# Tuning a minibinder against the PfmaE carrier domain

The target is the carrier domain of the conidial pigment polyketide synthase PfmaE from *Pestalotiopsis fici*.

Target sequence: GNVSELQDIVRSTISAEMGVEVEEVIAAPDLAALGMDSLMSLSILGILREKTGLNIPSDLLGHNPSLKDIEKALGIED

Starting binder sequence: GLDDIKRRVEAKFEKVKNGSEMPLEKFHTFVENVRENLELLLDDPGDRAELKAFADEMLPATDEAIRAAQ

Backbone model:
Amino acid sequence: GNVSELQDIVRSTISAEMGVEVEEVIAAPDLAALGMDSLMSLSILGILREKTGLNIPSDLLGHNPSLKDIEKALGIED
Amino acid sequence: GLDDIKRRVEAKFEKVKNGSEMPLEKFHTFVENVRENLELLLDDPGDRAELKAFADEMLPATDEAIRAAQ
Repeated sequence: GNVSELQDIVRSTISAEMGVEVEEVIAAPDLAALGMDSLMSLSILGILREKTGLNIPSDLLGHNPSLKDIEKALGIED
Repeated sequence: GLDDIKRRVEAKFEKVKNGSEMPLEKFHTFVENVRENLELLLDDPGDRAELKAFADEMLPATDEAIRAAQ
């Protein structure tokens, strides 16, 4: 898949798991501001690994990542 | 804490068994991630041990649900 397709998967997965609109995910300074906690981030990680086949670093989860942090870890935004 | 995490995982399992939220196979992966990331979730070693035991019980229960759905 291309970068745009990966971005859509990442953003929609976060939106669905957190129960917030994709626009809110994009606008948030970090995902903790939307209510993300460690259990929620583990759920998101599992889904993203399965959907994309990409290996997301687990240490990312311990530091209240932003959408940009997750996308950078996946190589989506240079 | 521990009790809150257990409650949330059990509630998720019930939704997943009823065909909502995610496939059962994805729920299995989610529980594996809980088991492997106890230090991220909880500070107390006793609570970590209990959550590990809880996850270890949930995995075969999830496998049984997968088989029942086939």

All structures and outcomes here are computed, not measured, so real binding may differ.

## 1. Position 37

Valine in place of the binder's Asn37, on helix 2, is disfavored by the calculation. Neither the starting binder nor this mutant can be placed reliably on the target, so contacts offer no explanation. The starting binder remains the parent sequence.

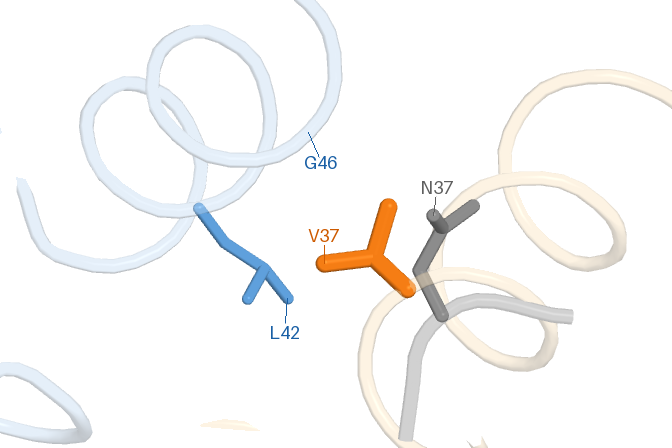
Valine in place of Asn37 near target Leu42 and Gly46, with the old binder overlaid on the new pose (old side chain gray, new orange, target residues blue). Only one of the repeated predictions is pictured each time, with dashes for its possible hydrogen bonds; the description keeps to bonds found in a majority of the models.

## 2. Positions 30, 40 and 41

Tyrosine in place of Phe30, valine in place of Leu40 and tyrosine in place of Leu41 are together expected to reduce affinity. The binder's placement is still uncertain, and the effects of these helix 2 mutations cannot be separated.

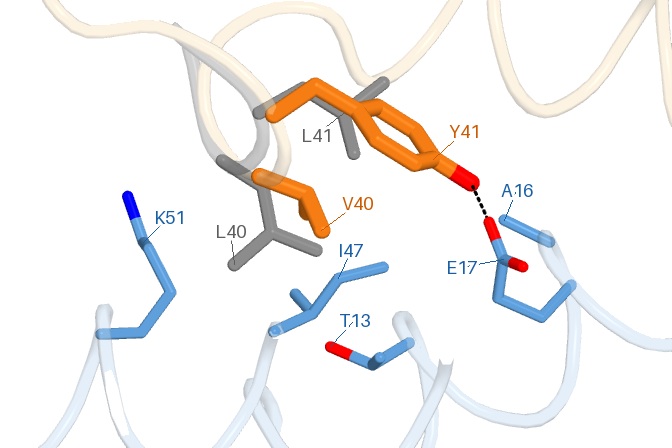
Valine in place of Leu40 and tyrosine in place of Leu41, old binder overlaid on the new pose, with target Thr13, Ala16, Glu17, Ile47 and Lys51.

## 3. Position 26

Isoleucine in place of Lys26, on helix 2, is predicted to boost binding greatly. The binder now takes a defined position, with Ile26 resting against target Ile47 and Glu50. An uncharged side chain probably suits the nonpolar Ile47 better than lysine does. This mutant becomes the parent sequence.

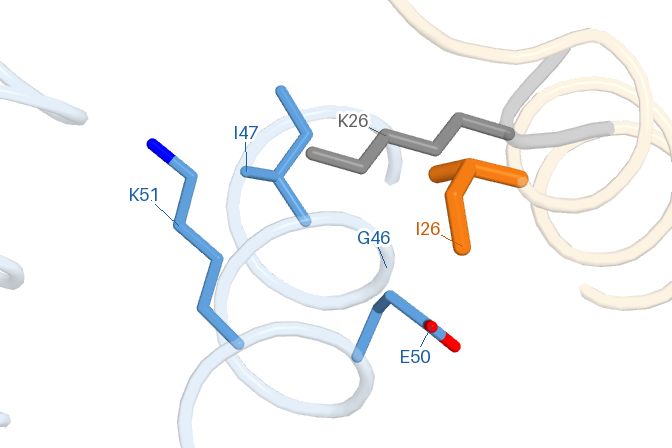
Isoleucine in place of Lys26, with target Gly46, Ile47, Glu50 and Lys51.

## 4. Position 8

Asparagine in place of Arg8, on helix 1, is computed to be unfavorable. Both residues touch target Leu39, but the shorter, neutral asparagine loses the salt bridge to target Asp37. That loss is the likely cost, and Arg8 stays.

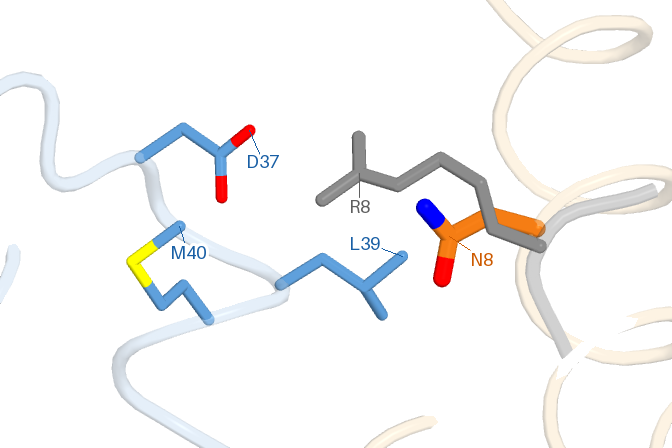
Asparagine in place of Arg8, with target Asp37, Leu39 and Met40.

## 5. Position 69

Leucine in place of Ala69 leaves predicted affinity about the same. At this end of helix 3, neither residue makes lasting contact with the target. The parent sequence is unchanged.

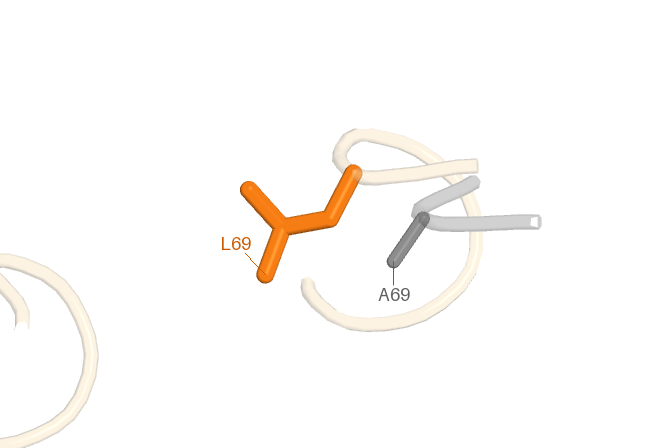
Leucine in place of Ala69, with no target residue near enough to draw.

## 6. Position 34

Isoleucine in place of Val34, on helix 2, is computed to be neutral. Valine grazes target Leu39 and Leu42, whereas the larger isoleucine settles against Leu39. The firmer contact brings no clear benefit, so Val34 stays.

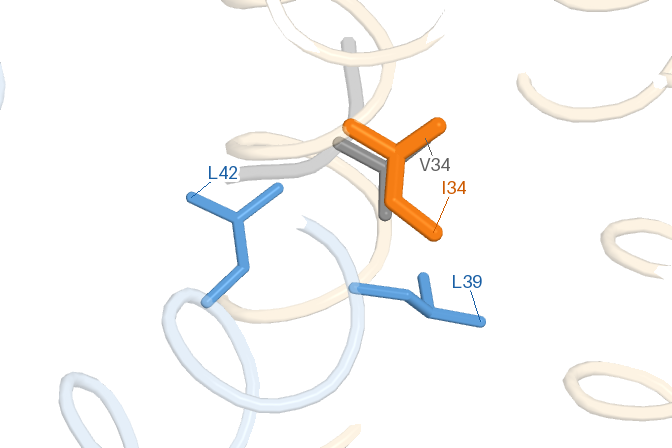
Isoleucine in place of Val34, with target Leu39 and Leu42.

## 7. Position 25

Arginine in place of Glu25, on helix 2, is expected to enhance affinity. Glutamate has no stable target contact, and arginine only brushes target Glu50. Meanwhile, binder Val9 and Met22 lose contact with target Leu39 and Ile47, respectively. Packing hardly explains the gain, but removing a negative charge near Glu50 may help. Arg25 is carried forward.

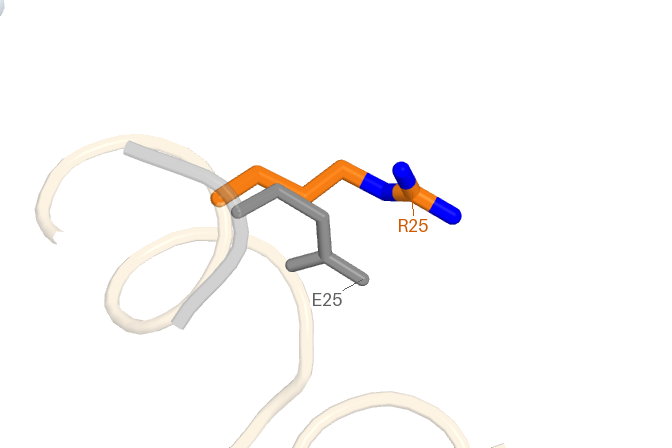
Arginine in place of Glu25, with no target residue near enough to draw.

## 8. Positions 26, 33 and 40

A mutant with tyrosine in place of each of Ile26, Asn33 and Leu40, all on helix 2, is superior by the score. Tyr26 keeps the contacts with target Ile47 and Glu50 and adds Lys51. Position 40 shifts from target Ser38 and Leu42 to the loop residues Gly62 and His63.

Asn33 touches target Leu42 and hydrogen-bonds to its backbone. Tyr33 gives up that bond but spreads across target Leu42, Leu45, Gly46, Ile56 and Leu61, a nonpolar patch well suited to an aromatic ring. Binder Thr29 also gains contact with target Arg49. No single mutation can take the credit, and all three enter the parent sequence.

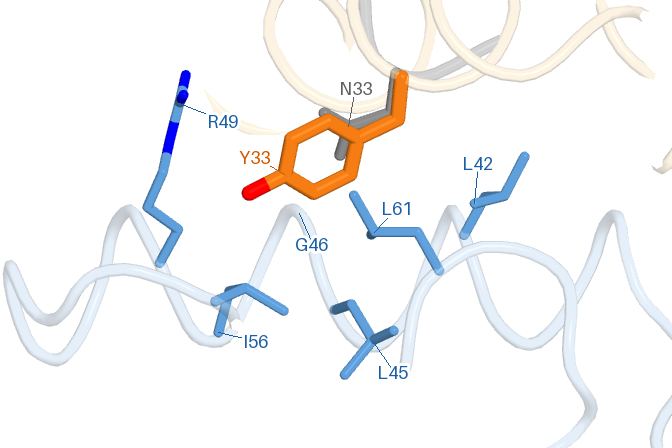
Tyrosine in place of Asn33, with target Leu42, Leu45, Gly46, Arg49, Ile56 and Leu61.

## 9. Positions 8, 25 and 33

Methionine in place of Arg8, tyrosine in place of Arg25 and asparagine in place of Tyr33 are predicted to diminish binding sharply. The complex no longer has a reliable arrangement. Removing both the salt bridge to target Asp37 and the ring on the nonpolar patch is a plausible cause, though each mutation's share is unknown.

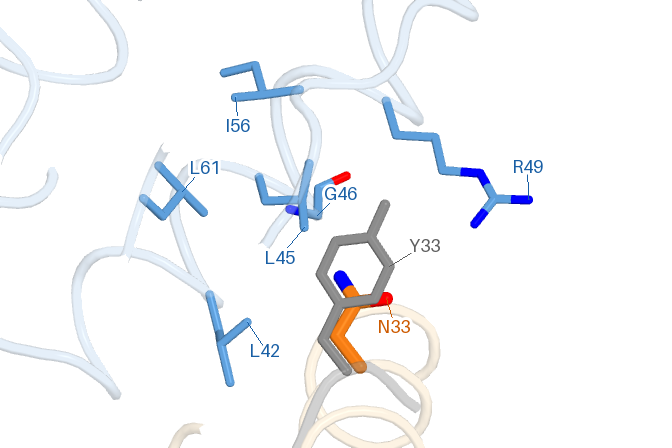
Asparagine in place of Tyr33, with target Leu42, Leu45, Gly46, Arg49, Ile56 and Leu61.

## 10. Position 29

Tyrosine in place of Thr29, on helix 2, is inferior by the score. The ring still lies against target Gly46, Arg49 and Glu50, but threonine's hydrogen bonds to the latter two disappear. Those bonds seem to matter more than the new contacts that binder Met22 and Arg25 make with Glu50, including a salt bridge from Arg25. Thr29 stays.

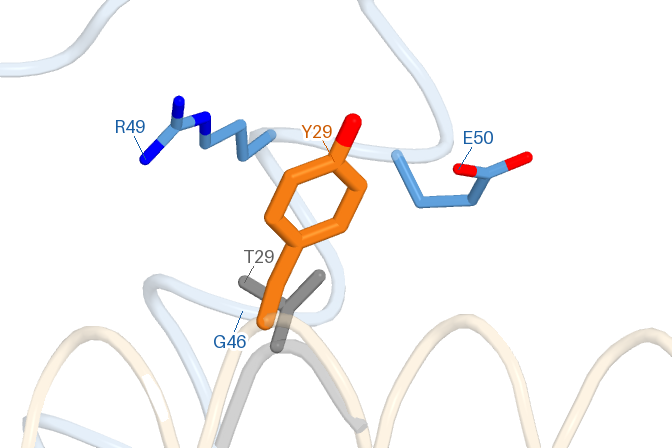
Tyrosine in place of Thr29, with target Gly46, Arg49 and Glu50.

## 11. Position 12

Tyrosine in place of Lys12, on helix 1, is favored by the calculation. Lysine forms a salt bridge with target Glu17 and a hydrogen bond with target Ser43, while tyrosine merely skims Ser43 and Ile47. The contacts do not account for the improvement. Tyr12 joins the parent sequence.

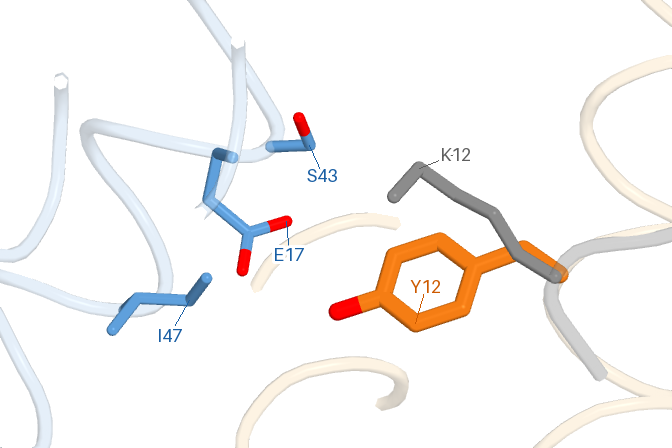
Tyrosine in place of Lys12, with target Glu17, Ser43 and Ile47.

## 12. Position 30

Tyrosine in place of Phe30, this time alone, is expected to reduce affinity. Either ring contacts target Leu39, Leu42 and Ser43, but in the mutant, binder Tyr33 loses target Ile56 and Leu61, and binder Tyr40 loses target Gly62. Accommodating the added hydroxyl may shift helix 2 away from those loop residues. Phe30 is retained.

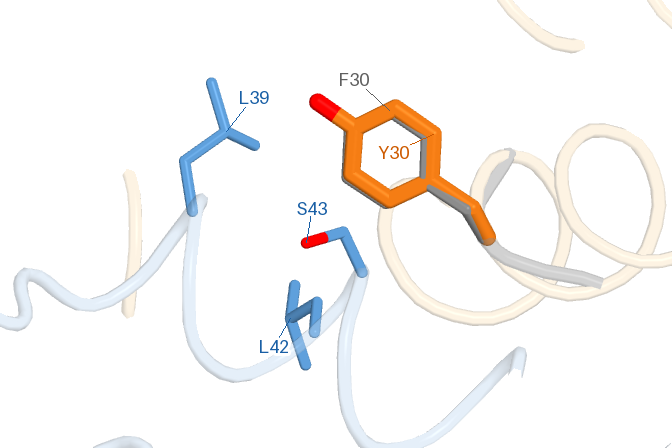
Tyrosine in place of Phe30, with target Leu39, Leu42 and Ser43.

## 13. Positions 8, 26 and 40

Alanine in place of Arg8, leucine in place of Tyr26 and phenylalanine in place of Tyr40 are computed to be strongly unfavorable. The binder's position becomes too uncertain to assign contacts. Alanine cannot pair with target Asp37, which fits the other setbacks at position 8, but the accompanying mutations may also contribute.

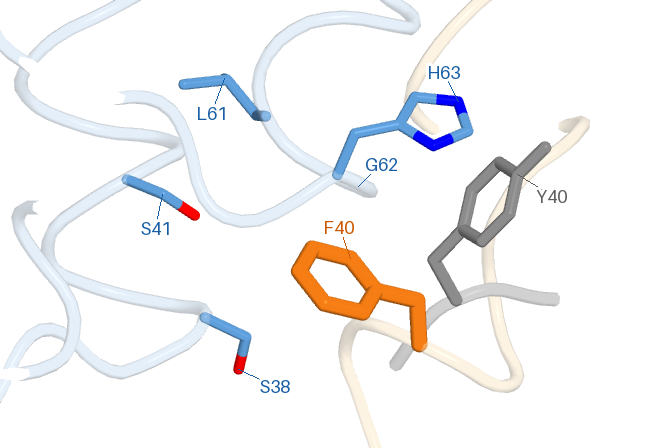
Phenylalanine in place of Tyr40, with target Ser38, Ser41, Leu61, Gly62 and His63.

## 14. Positions 12, 26 and 52

Lysine in place of Tyr12, isoleucine in place of Tyr26 and arginine in place of Lys52 are jointly disfavored by the calculation. Lys12 regains its bonds to target Glu17 and Ser43, but position 26 loses target Lys51. Binder Tyr33 also parts from target Ile56 and Leu61, and binder Tyr40 from target His63. Position 52, on helix 3, has no lasting target contact either way. Reduced packing may outweigh the restored bonds, and the parent sequence stands.

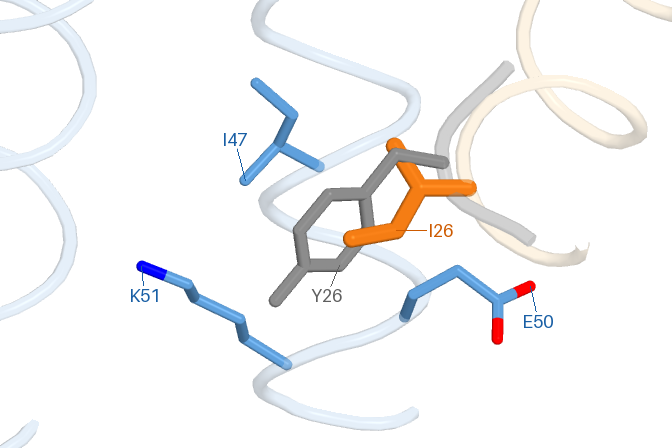
Isoleucine in place of Tyr26, with target Ile47, Glu50 and Lys51.

## 15. Position 25

Histidine in place of Arg25 is about equal by the score. It sits more firmly against target Glu50, while binder Tyr40 gains a hydrogen bond to target Ser41 and contact with Leu42. The tie suggests that being rid of glutamate matters more here than having arginine specifically. Arg25 stays.

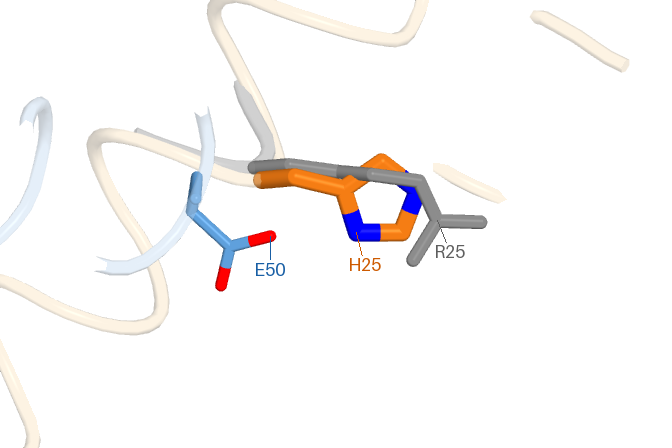
Histidine in place of Arg25, with target Glu50.

## 16. Position 26

Glutamine in place of Tyr26 is predicted to leave binding essentially unchanged. It keeps target Ile47 and Glu50 but loses Lys51. Target Glu50 gains contact with binder Met22 and a salt bridge with binder Arg25, which may compensate. A ring appears unnecessary here, though Tyr26 is retained.

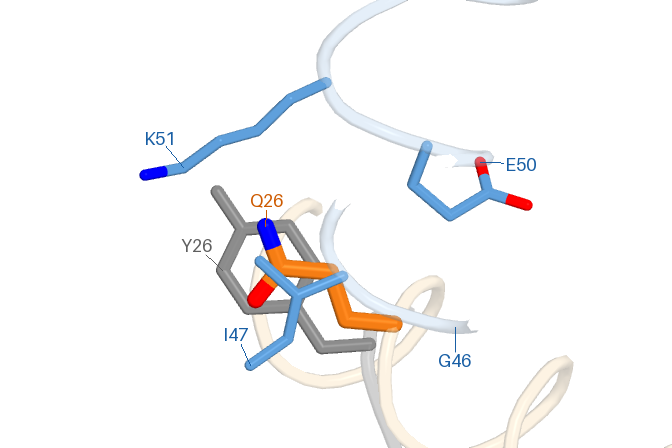
Glutamine in place of Tyr26, with target Gly46, Ile47, Glu50 and Lys51.

## The resulting design

The best design overall is mutant 11, which carries Tyr12, Arg25, Tyr26, Tyr33 and Tyr40. It is far superior to the starting binder by the score, and its interface is predicted with confidence.

Final sequence: GLDDIKRRVEAYFEKVKNGSEMPLRYFHTFVEYVRENLEYLLDDPGDRAELKAFADEMLPATDEAIRAAQ

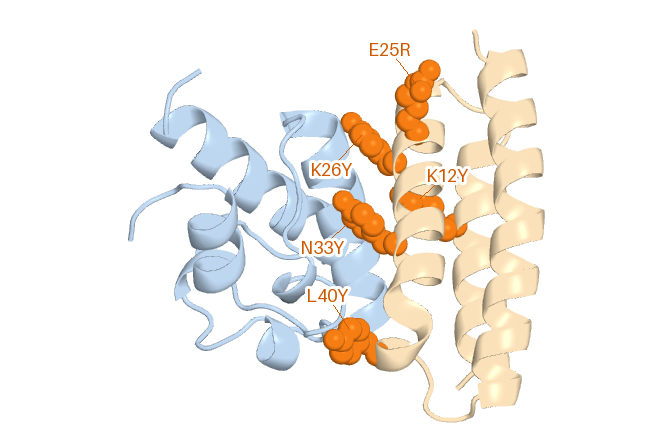
The final complex, with the target pale blue, the binder pale orange and side chains that differ from the start as orange spheres.

## What this target wants from a binder

The predictions favor an interface carried by binder helix 2. At its nonpolar center, Phe30 and Leu41 cover target Leu39 and Leu42, and the large ring of Tyr33 spans the patch from target Leu42 to Leu61. Binder Asn37 and Tyr40 meet the target loop from Leu61 to His63, although the gain from Tyr33 and Tyr40 is seen only in combination.

Around this center, the calculations prefer arginine at binder position 8 to pair with target Asp37, and a small hydrogen-bonding threonine at 29 to engage target Glu50. They favor an uncharged residue such as tyrosine, glutamine or isoleucine at 26, arginine or histidine at 25, and tyrosine over lysine at 12.

The predictions argue against lysine at 26, glutamate at 25, tyrosine at 29 or 30, and giving up Arg8.